Target, a Pedobacter type VI secretion system amidase immunity protein: MGILLYTGGCKVRKNEAMEAILKERRQWMKEYALCSCLSLVGKQDTAFRNDISQTVYVEITDYSRTTKNNLYNAVDSLAYKAFNSITPTQIADYEGKKPYMMSCIEFSQSEELDSLIRRYDYQIQNNP

Starting design, a 72-residue minibinder: SKKLRKAIRKLFPAFDKAKKAYKEALANGEEPGDFLVLLPPEAFAKMDPNDPYYPAYAELYRAYQAFLKAMQ

Predicted complex (target, then binder):
Amino acid sequence: MGILLYTGGCKVRKNEAMEAILKERRQWMKEYALCSCLSLVGKQDTAFRNDISQTVYVEITDYSRTTKNNLYNAVDSLAYKAFNSITPTQIADYEGKKPYMMSCIEFSQSEELDSLIRRYDYQIQNNP
Amino acid sequence: SKKLRKAIRKLFPAFDKAKKAYKEALANGEEPGDFLVLLPPEAFAKMDPNDPYYPAYAELYRAYQAFLKAMQ
């Protein structure tokens, strides 16, 4: 009990600090994933798409794309799959339209994306 | 700057609130409209301000507009 308070508590706090870092950085990647998905909606806006593929990661994560290229590529690939899986709504006033915003938000919070990102925890915990 | 990150972090909880309100409306046999499907300004403008779900939808609409502005 006392040893855990002084020495074991130190080890537990280090693990808690690491988990807090991972949680924050996984959240960065989920926020990036949202933007990656939405960039595919705005195909008419080339500047918007270019920002997602080239610069938006700087505004959302502290990472360099080149140092974590495989992580970004994996997220982009999954966002592409999610985007292409969006089906048109059958709500009468909006029949035939796709619910892009709702679908991309749900994708960014999905268990599939969370599992993908967690497979990169080792890379995610490293500094940019 | 981290303006886009801040906008998204307001968007996610606002979306969760609005999605919960939407599911409650459906469970109560109500027709909550198409706001959450497409998020169009005209659908929000038609929403009844006295609707018990209006505060959640208004919060989402404002967060969504801030997000679009941050994406520019």

The site is mostly helical, combining hydrophobic target residues (Leu34, Leu38, Met101, Met102, Ile105), acidic ones (Glu24, Glu31, Glu106) and a loop bearing Ile91 and Tyr94. All structures and binding outcomes here come from computation, not from experiment. Each design changes binder residues in the incumbent, the best design so far.

What happens with asparagine in place of Leu11 and isoleucine in place of Leu36?

Result: Predicted affinity is lower. Leu11 rests against target Ile105, while Leu36 only grazes target Met102. The variant cannot be placed reliably; losing a hydrophobic side chain at position 11 is a plausible cause, but either change could contribute.

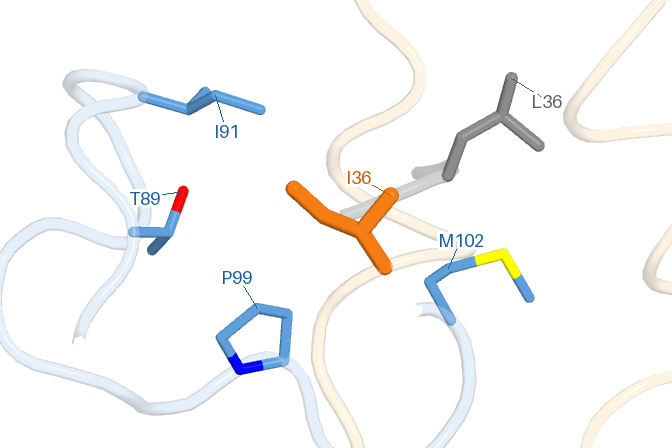
Isoleucine (orange) in place of Leu36 (gray), with target residues including Pro99 and Met102 in blue. Here and below, any dashes link polar atoms that lie close in one sampled model; a bond that most other predictions lack is treated as absent in the text.

How does tryptophan in place of Arg5 fare, together with tyrosine in place of Leu11?

Result: The design is predicted to bind far more weakly. Arg5 touches target Trp28 and Ile60 and forms a salt bridge with target Asp62. No dependable pose emerges, though the aromatics may sacrifice that charge pairing and crowd target Ile105.

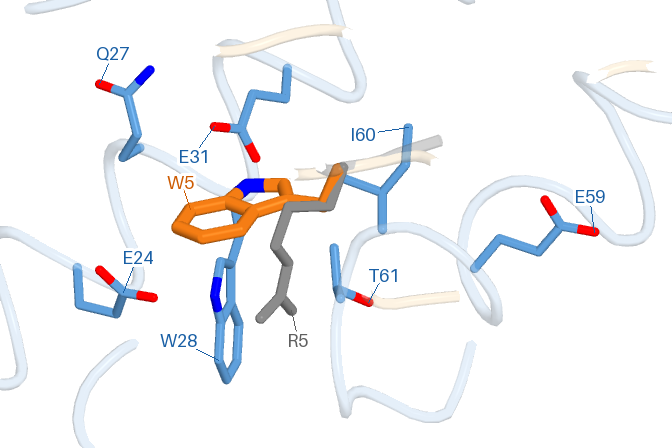
Tryptophan in place of Arg5, overlaid on the incumbent's pose near target Trp28, Glu31 and Ile60.

What follows from glutamate in place of Leu11 and alanine in place of Phe67?

Result: It greatly underperforms in silico. Phe67, on binder helix 3, lies against target Leu38 and Met101. The new contacts are uncertain, but removing this ring and putting a charge beside target Ile105 probably disrupts hydrophobic packing.

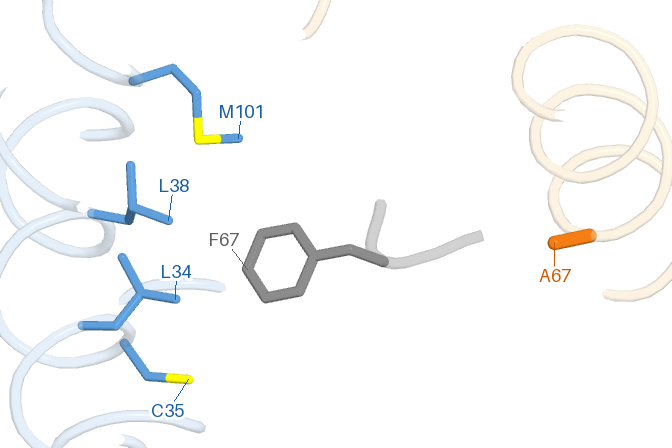
Alanine in place of Phe67, overlaid on the incumbent's pose near target Leu38 and Met101.

What does tyrosine in place of Phe15 do?

Result: The design is predicted to bind more tightly and becomes the incumbent. Both rings contact target Met102, Ile105 and Glu106, and binder Leu36 now settles against Met102. The hydroxyl may suit this border between nonpolar and charged surface, although no new hydrogen bond appears.

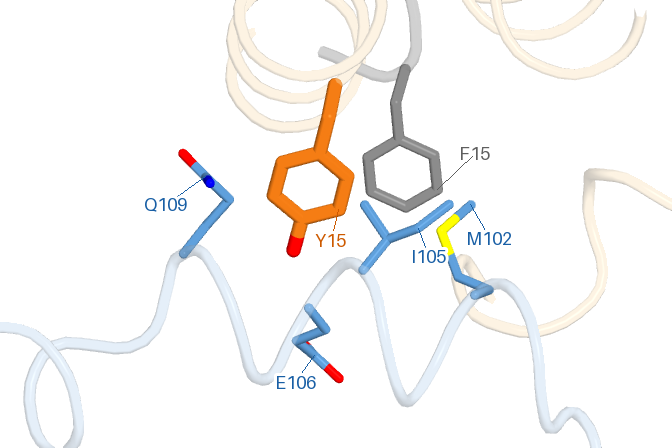
Tyrosine in place of Phe15, beside target Met102, Ile105, Glu106 and Gln109.

How does serine in place of Leu4 compare?

Result: It is inferior by the score. Leu4 has no consistent target contact in this incumbent, and the variant's placement is uncertain, so contacts do not explain the loss.

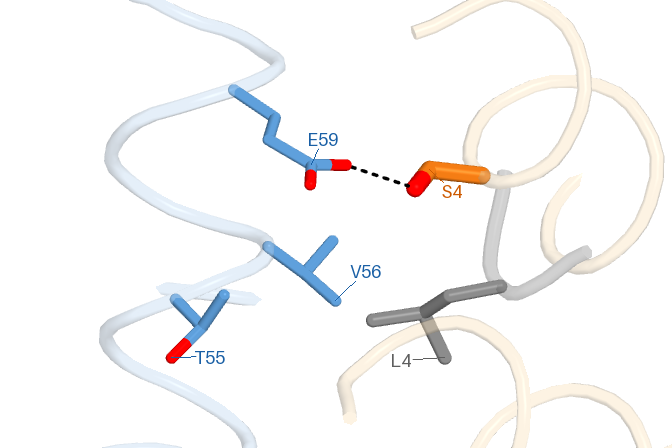
Serine in place of Leu4, near target Thr55, Val56 and Glu59.

What about alanine in place of Arg5 with serine in place of Asp34?

Result: Predicted affinity falls. In the incumbent, Arg5 leans on target Trp28 and Asp34 on target Ile91. Shorter side chains may fail to reach these partners, but there is no reliable pose to confirm it.

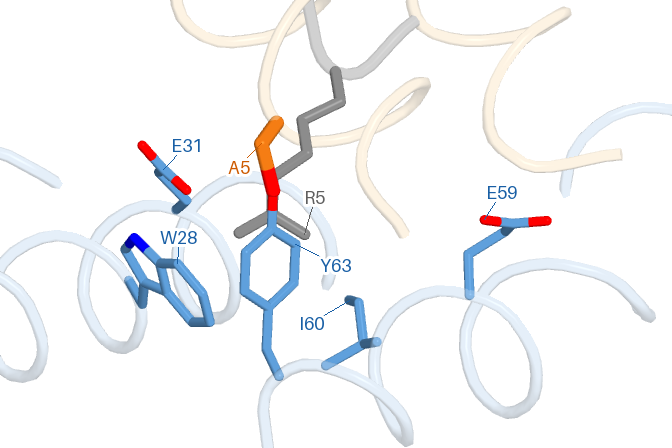
Alanine in place of Arg5, near target Trp28 and Glu31.

What is the effect of leucine in place of Ile8?

Result: The design underperforms in silico. Ile8 contacts target Glu31 and Leu34, whereas leucine keeps only Glu31. Since the two side chains are the same size, their branching seems to determine the fit.

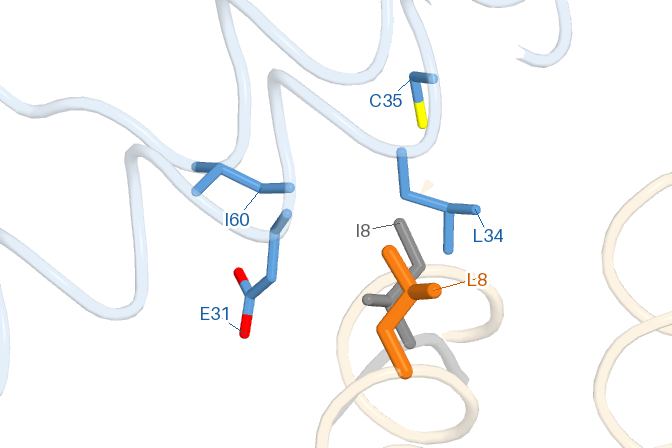
Leucine in place of Ile8, beside target Glu31 and Leu34.

How does tyrosine in place of Arg5 fare?

Result: It is predicted to bind more weakly. Position 5 trades target Trp28 for target Glu59, and binder Leu4 picks up target Val56. These contacts apparently cannot make up for leaving Trp28 and removing a positive charge from an acidic neighbourhood.

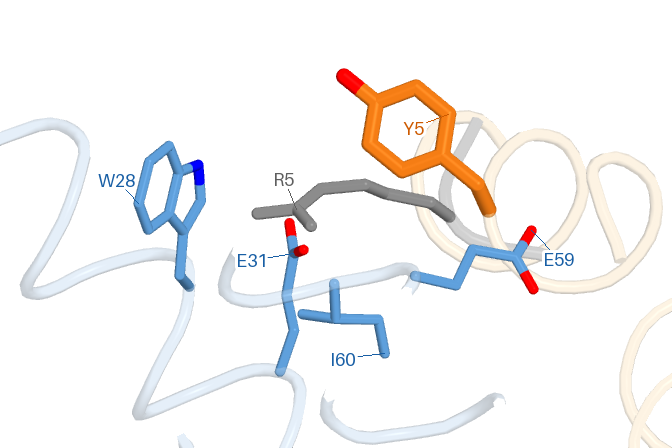
Tyrosine in place of Arg5, near target Trp28, Glu31 and Glu59.

What happens with asparagine in place of Leu11 on its own?

Result: Predicted affinity is much lower. Leucine covers target Ile105, and with asparagine no trustworthy pose is found. A small polar amide is probably a poor partner for that hydrocarbon surface.

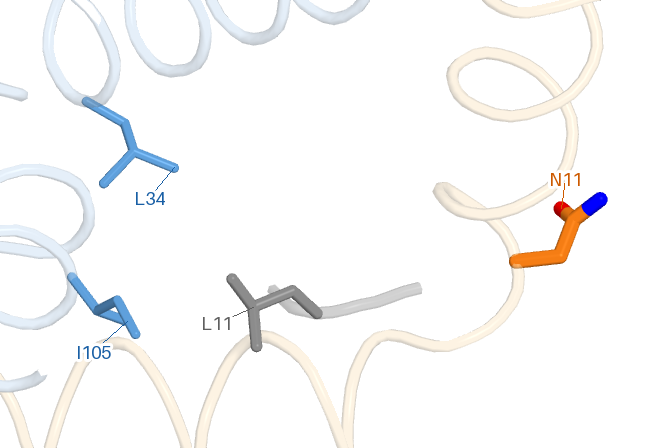
Asparagine in place of Leu11, overlaid on the incumbent's pose near target Leu34 and Ile105.

What comes of combining tyrosine in place of Arg5 with leucine in place of Ile8?

Result: The pair is far inferior by the score. The original residues engage target Trp28, Glu31 and Leu34; their replacements cannot be located with confidence. Each change loses ground alone, and the penalties appear to accumulate.

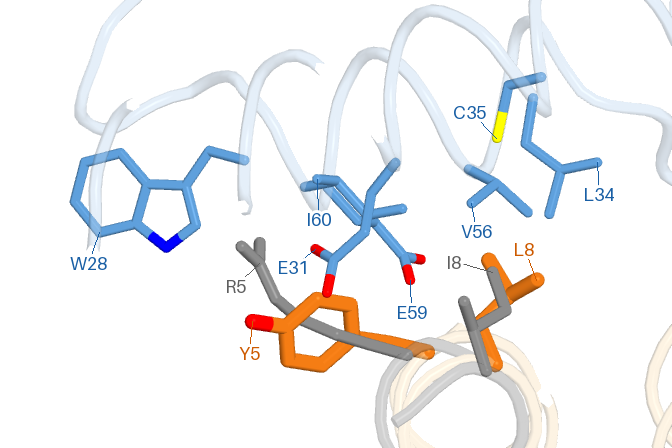
Tyrosine in place of Arg5 and leucine in place of Ile8, near target Trp28, Glu31 and Leu34.

What does aspartate in place of Pro40 do?

Result: The design is predicted to bind far more tightly, and Asp40 joins Tyr15 in the incumbent. Proline, in the binder's loop, sits against target Tyr94. Aspartate keeps that contact and adds a hydrogen bond to the same residue, a likely source of the gain.

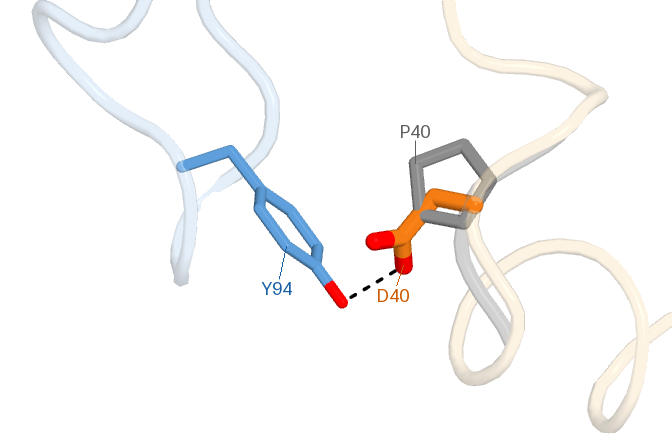
Aspartate in place of Pro40, beside target Tyr94.

How does phenylalanine in place of Tyr15 compare now?

Result: The reversion underperforms in silico. Either ring touches target Met102, Ile105, Glu106 and Gln109, but binder Ser1 loses a backbone hydrogen bond to target Glu59. The hydroxyl is again favoured, for reasons the local contacts leave unclear.

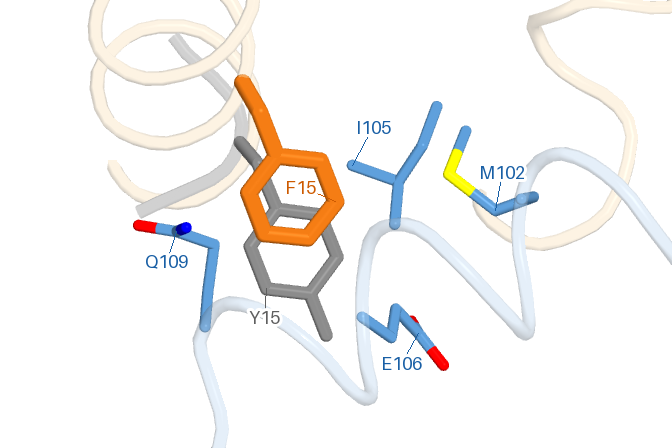
Phenylalanine in place of Tyr15, beside target Met102, Ile105, Glu106 and Gln109.

What follows from methionine in place of Phe35?

Result: Predicted affinity drops sharply. Phe35 reaches from the binder's loop to target Met102, and the variant has no well-defined pose. Methionine is also hydrophobic, so the ring's shape and rigidity probably matter.

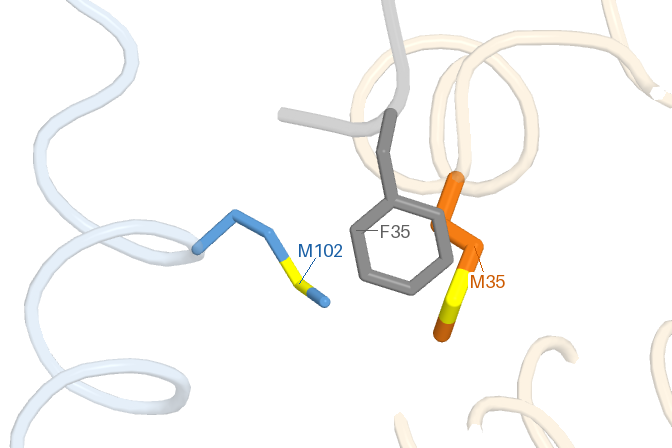
Methionine in place of Phe35, near target Met102.

What about aspartate in place of Leu60?

Result: It is predicted to bind much more weakly. Leu60, on helix 3, just brushes target Met102, and aspartate makes no lasting contact. Binder Tyr15 and Phe35 both lose Met102, and binder Arg5 loses target Trp28, suggesting that a charge here unsettles the wider packing.

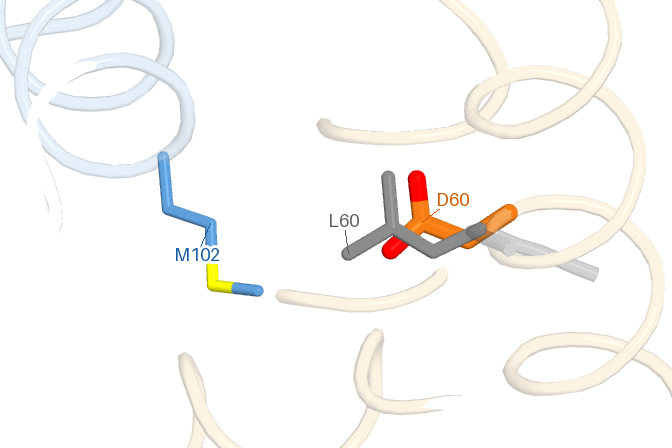
Aspartate in place of Leu60, near target Met102.

How do valine in place of Ile8 and aspartate in place of Val37 fare?

Result: They greatly underperform in silico. Position 8 keeps target Leu34 but loses target Glu31, while position 37 lets go of target Thr89 and Ile91. Binder Arg9 gains packing against Glu31, but binder Arg5 leaves target Trp28, and binder Tyr15 and Phe35 leave target Met102. Either change could drive this rearrangement.

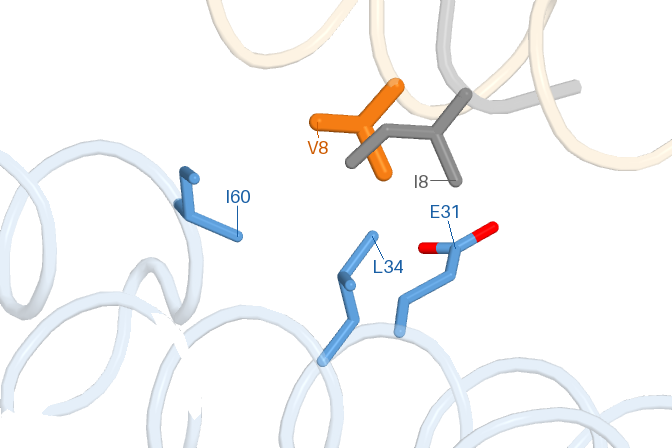
Valine in place of Ile8, near target Glu31 and Leu34.

What happens with asparagine in place of Arg5 and glutamate in place of Lys19?

Result: The design is far inferior by the score. Asparagine gives up target Trp28 and only skims target Glu31 and Val56. Glutamate forfeits the salt bridge to target Glu106 and may repel it. Binder Ser1, Tyr15 and Phe67 also lose target Glu59, Glu106 and Leu34, respectively. Both changes remove positive charge, which plausibly suits this acidic site poorly.

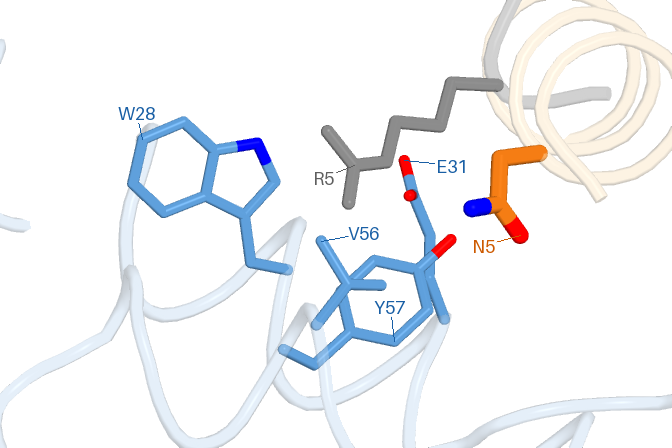
Asparagine in place of Arg5, near target Trp28, Glu31 and Val56.

What is the effect of leucine in place of Tyr15?

Result: Predicted affinity is far lower. Tyrosine spans target Met102, Ile105, Glu106 and Gln109. The variant's binding position is unresolved, but leucine is probably too short to cover that surface.

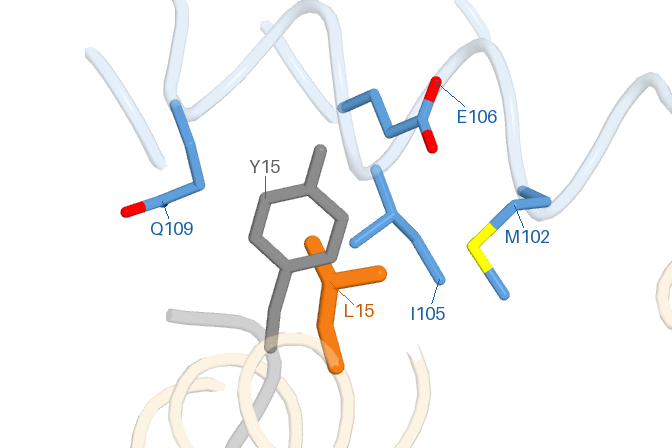
Leucine in place of Tyr15, near target Met102, Ile105, Glu106 and Gln109.

How does leucine in place of Met71 compare?

Result: Predicted affinity is essentially unchanged, and the incumbent keeps Met71. Both side chains meet target Ile52, and the variant's backbone hydrogen bond to target Thr55 brings no evident advantage.

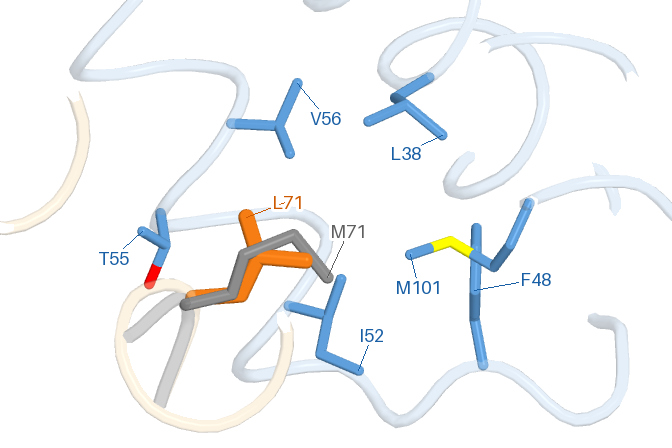
Leucine in place of Met71, near target Ile52 and Thr55.

What comes of lysine in place of Leu36 with phenylalanine in place of Leu60?

Result: The design outperforms the incumbent in silico, and both changes are kept. Lysine retains leucine's contacts with target Pro99 and Met102 and adds a salt bridge to target Glu106. Phenylalanine turns a glancing touch on Met102 into fuller packing. Both look useful, but neither is tested alone.

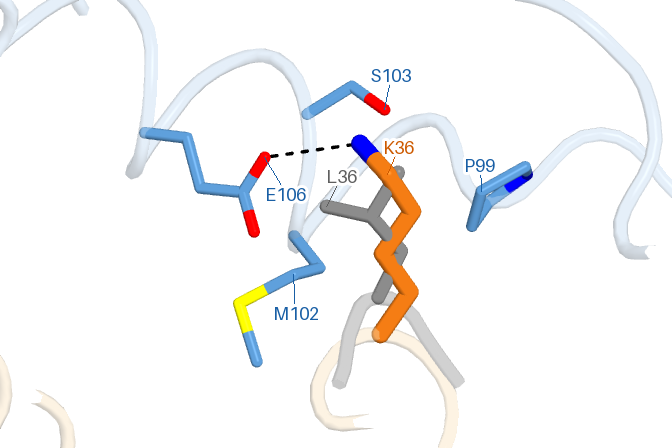
Lysine in place of Leu36, beside target Pro99, Met102 and Glu106.

The best design overall carries Tyr15, Lys36, Asp40 and Phe60. Its interface is modelled with confidence, and it is predicted to bind far more tightly than the start.

Final sequence: SKKLRKAIRKLFPAYDKAKKAYKEALANGEEPGDFKVLLDPEAFAKMDPNDPYYPAYAEFYRAYQAFLKAMQ

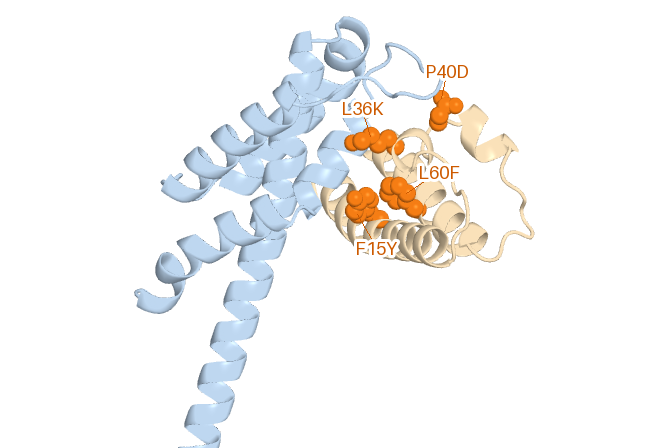
The final complex, with the target pale blue, the binder pale orange and the changed side chains as orange spheres.

For this target, the predictions favour hydrophobic cover over its Met102 and Ile105: leucine at binder position 11, tyrosine ahead of phenylalanine at 15, and phenylalanine at 35. Lysine at 36 and phenylalanine at 60 are favoured as a pair. Binder Ile8 and Phe67 extend the packing to target Leu34, while position 71 accepts methionine or leucine. Around this patch, the preferred residues are arginine at 5, facing target Trp28, Glu24 and Glu31, and aspartate at 40, hydrogen bonding to target Tyr94.

The predictions disfavour asparagine at binder position 11, aspartate at 60, serine at 4, altered branching at 8 and loss of the rings at 15 or 35. Acidic residues at 11, 19 or 37 and alanine at 67 also look unfavourable, though that evidence comes only from paired changes.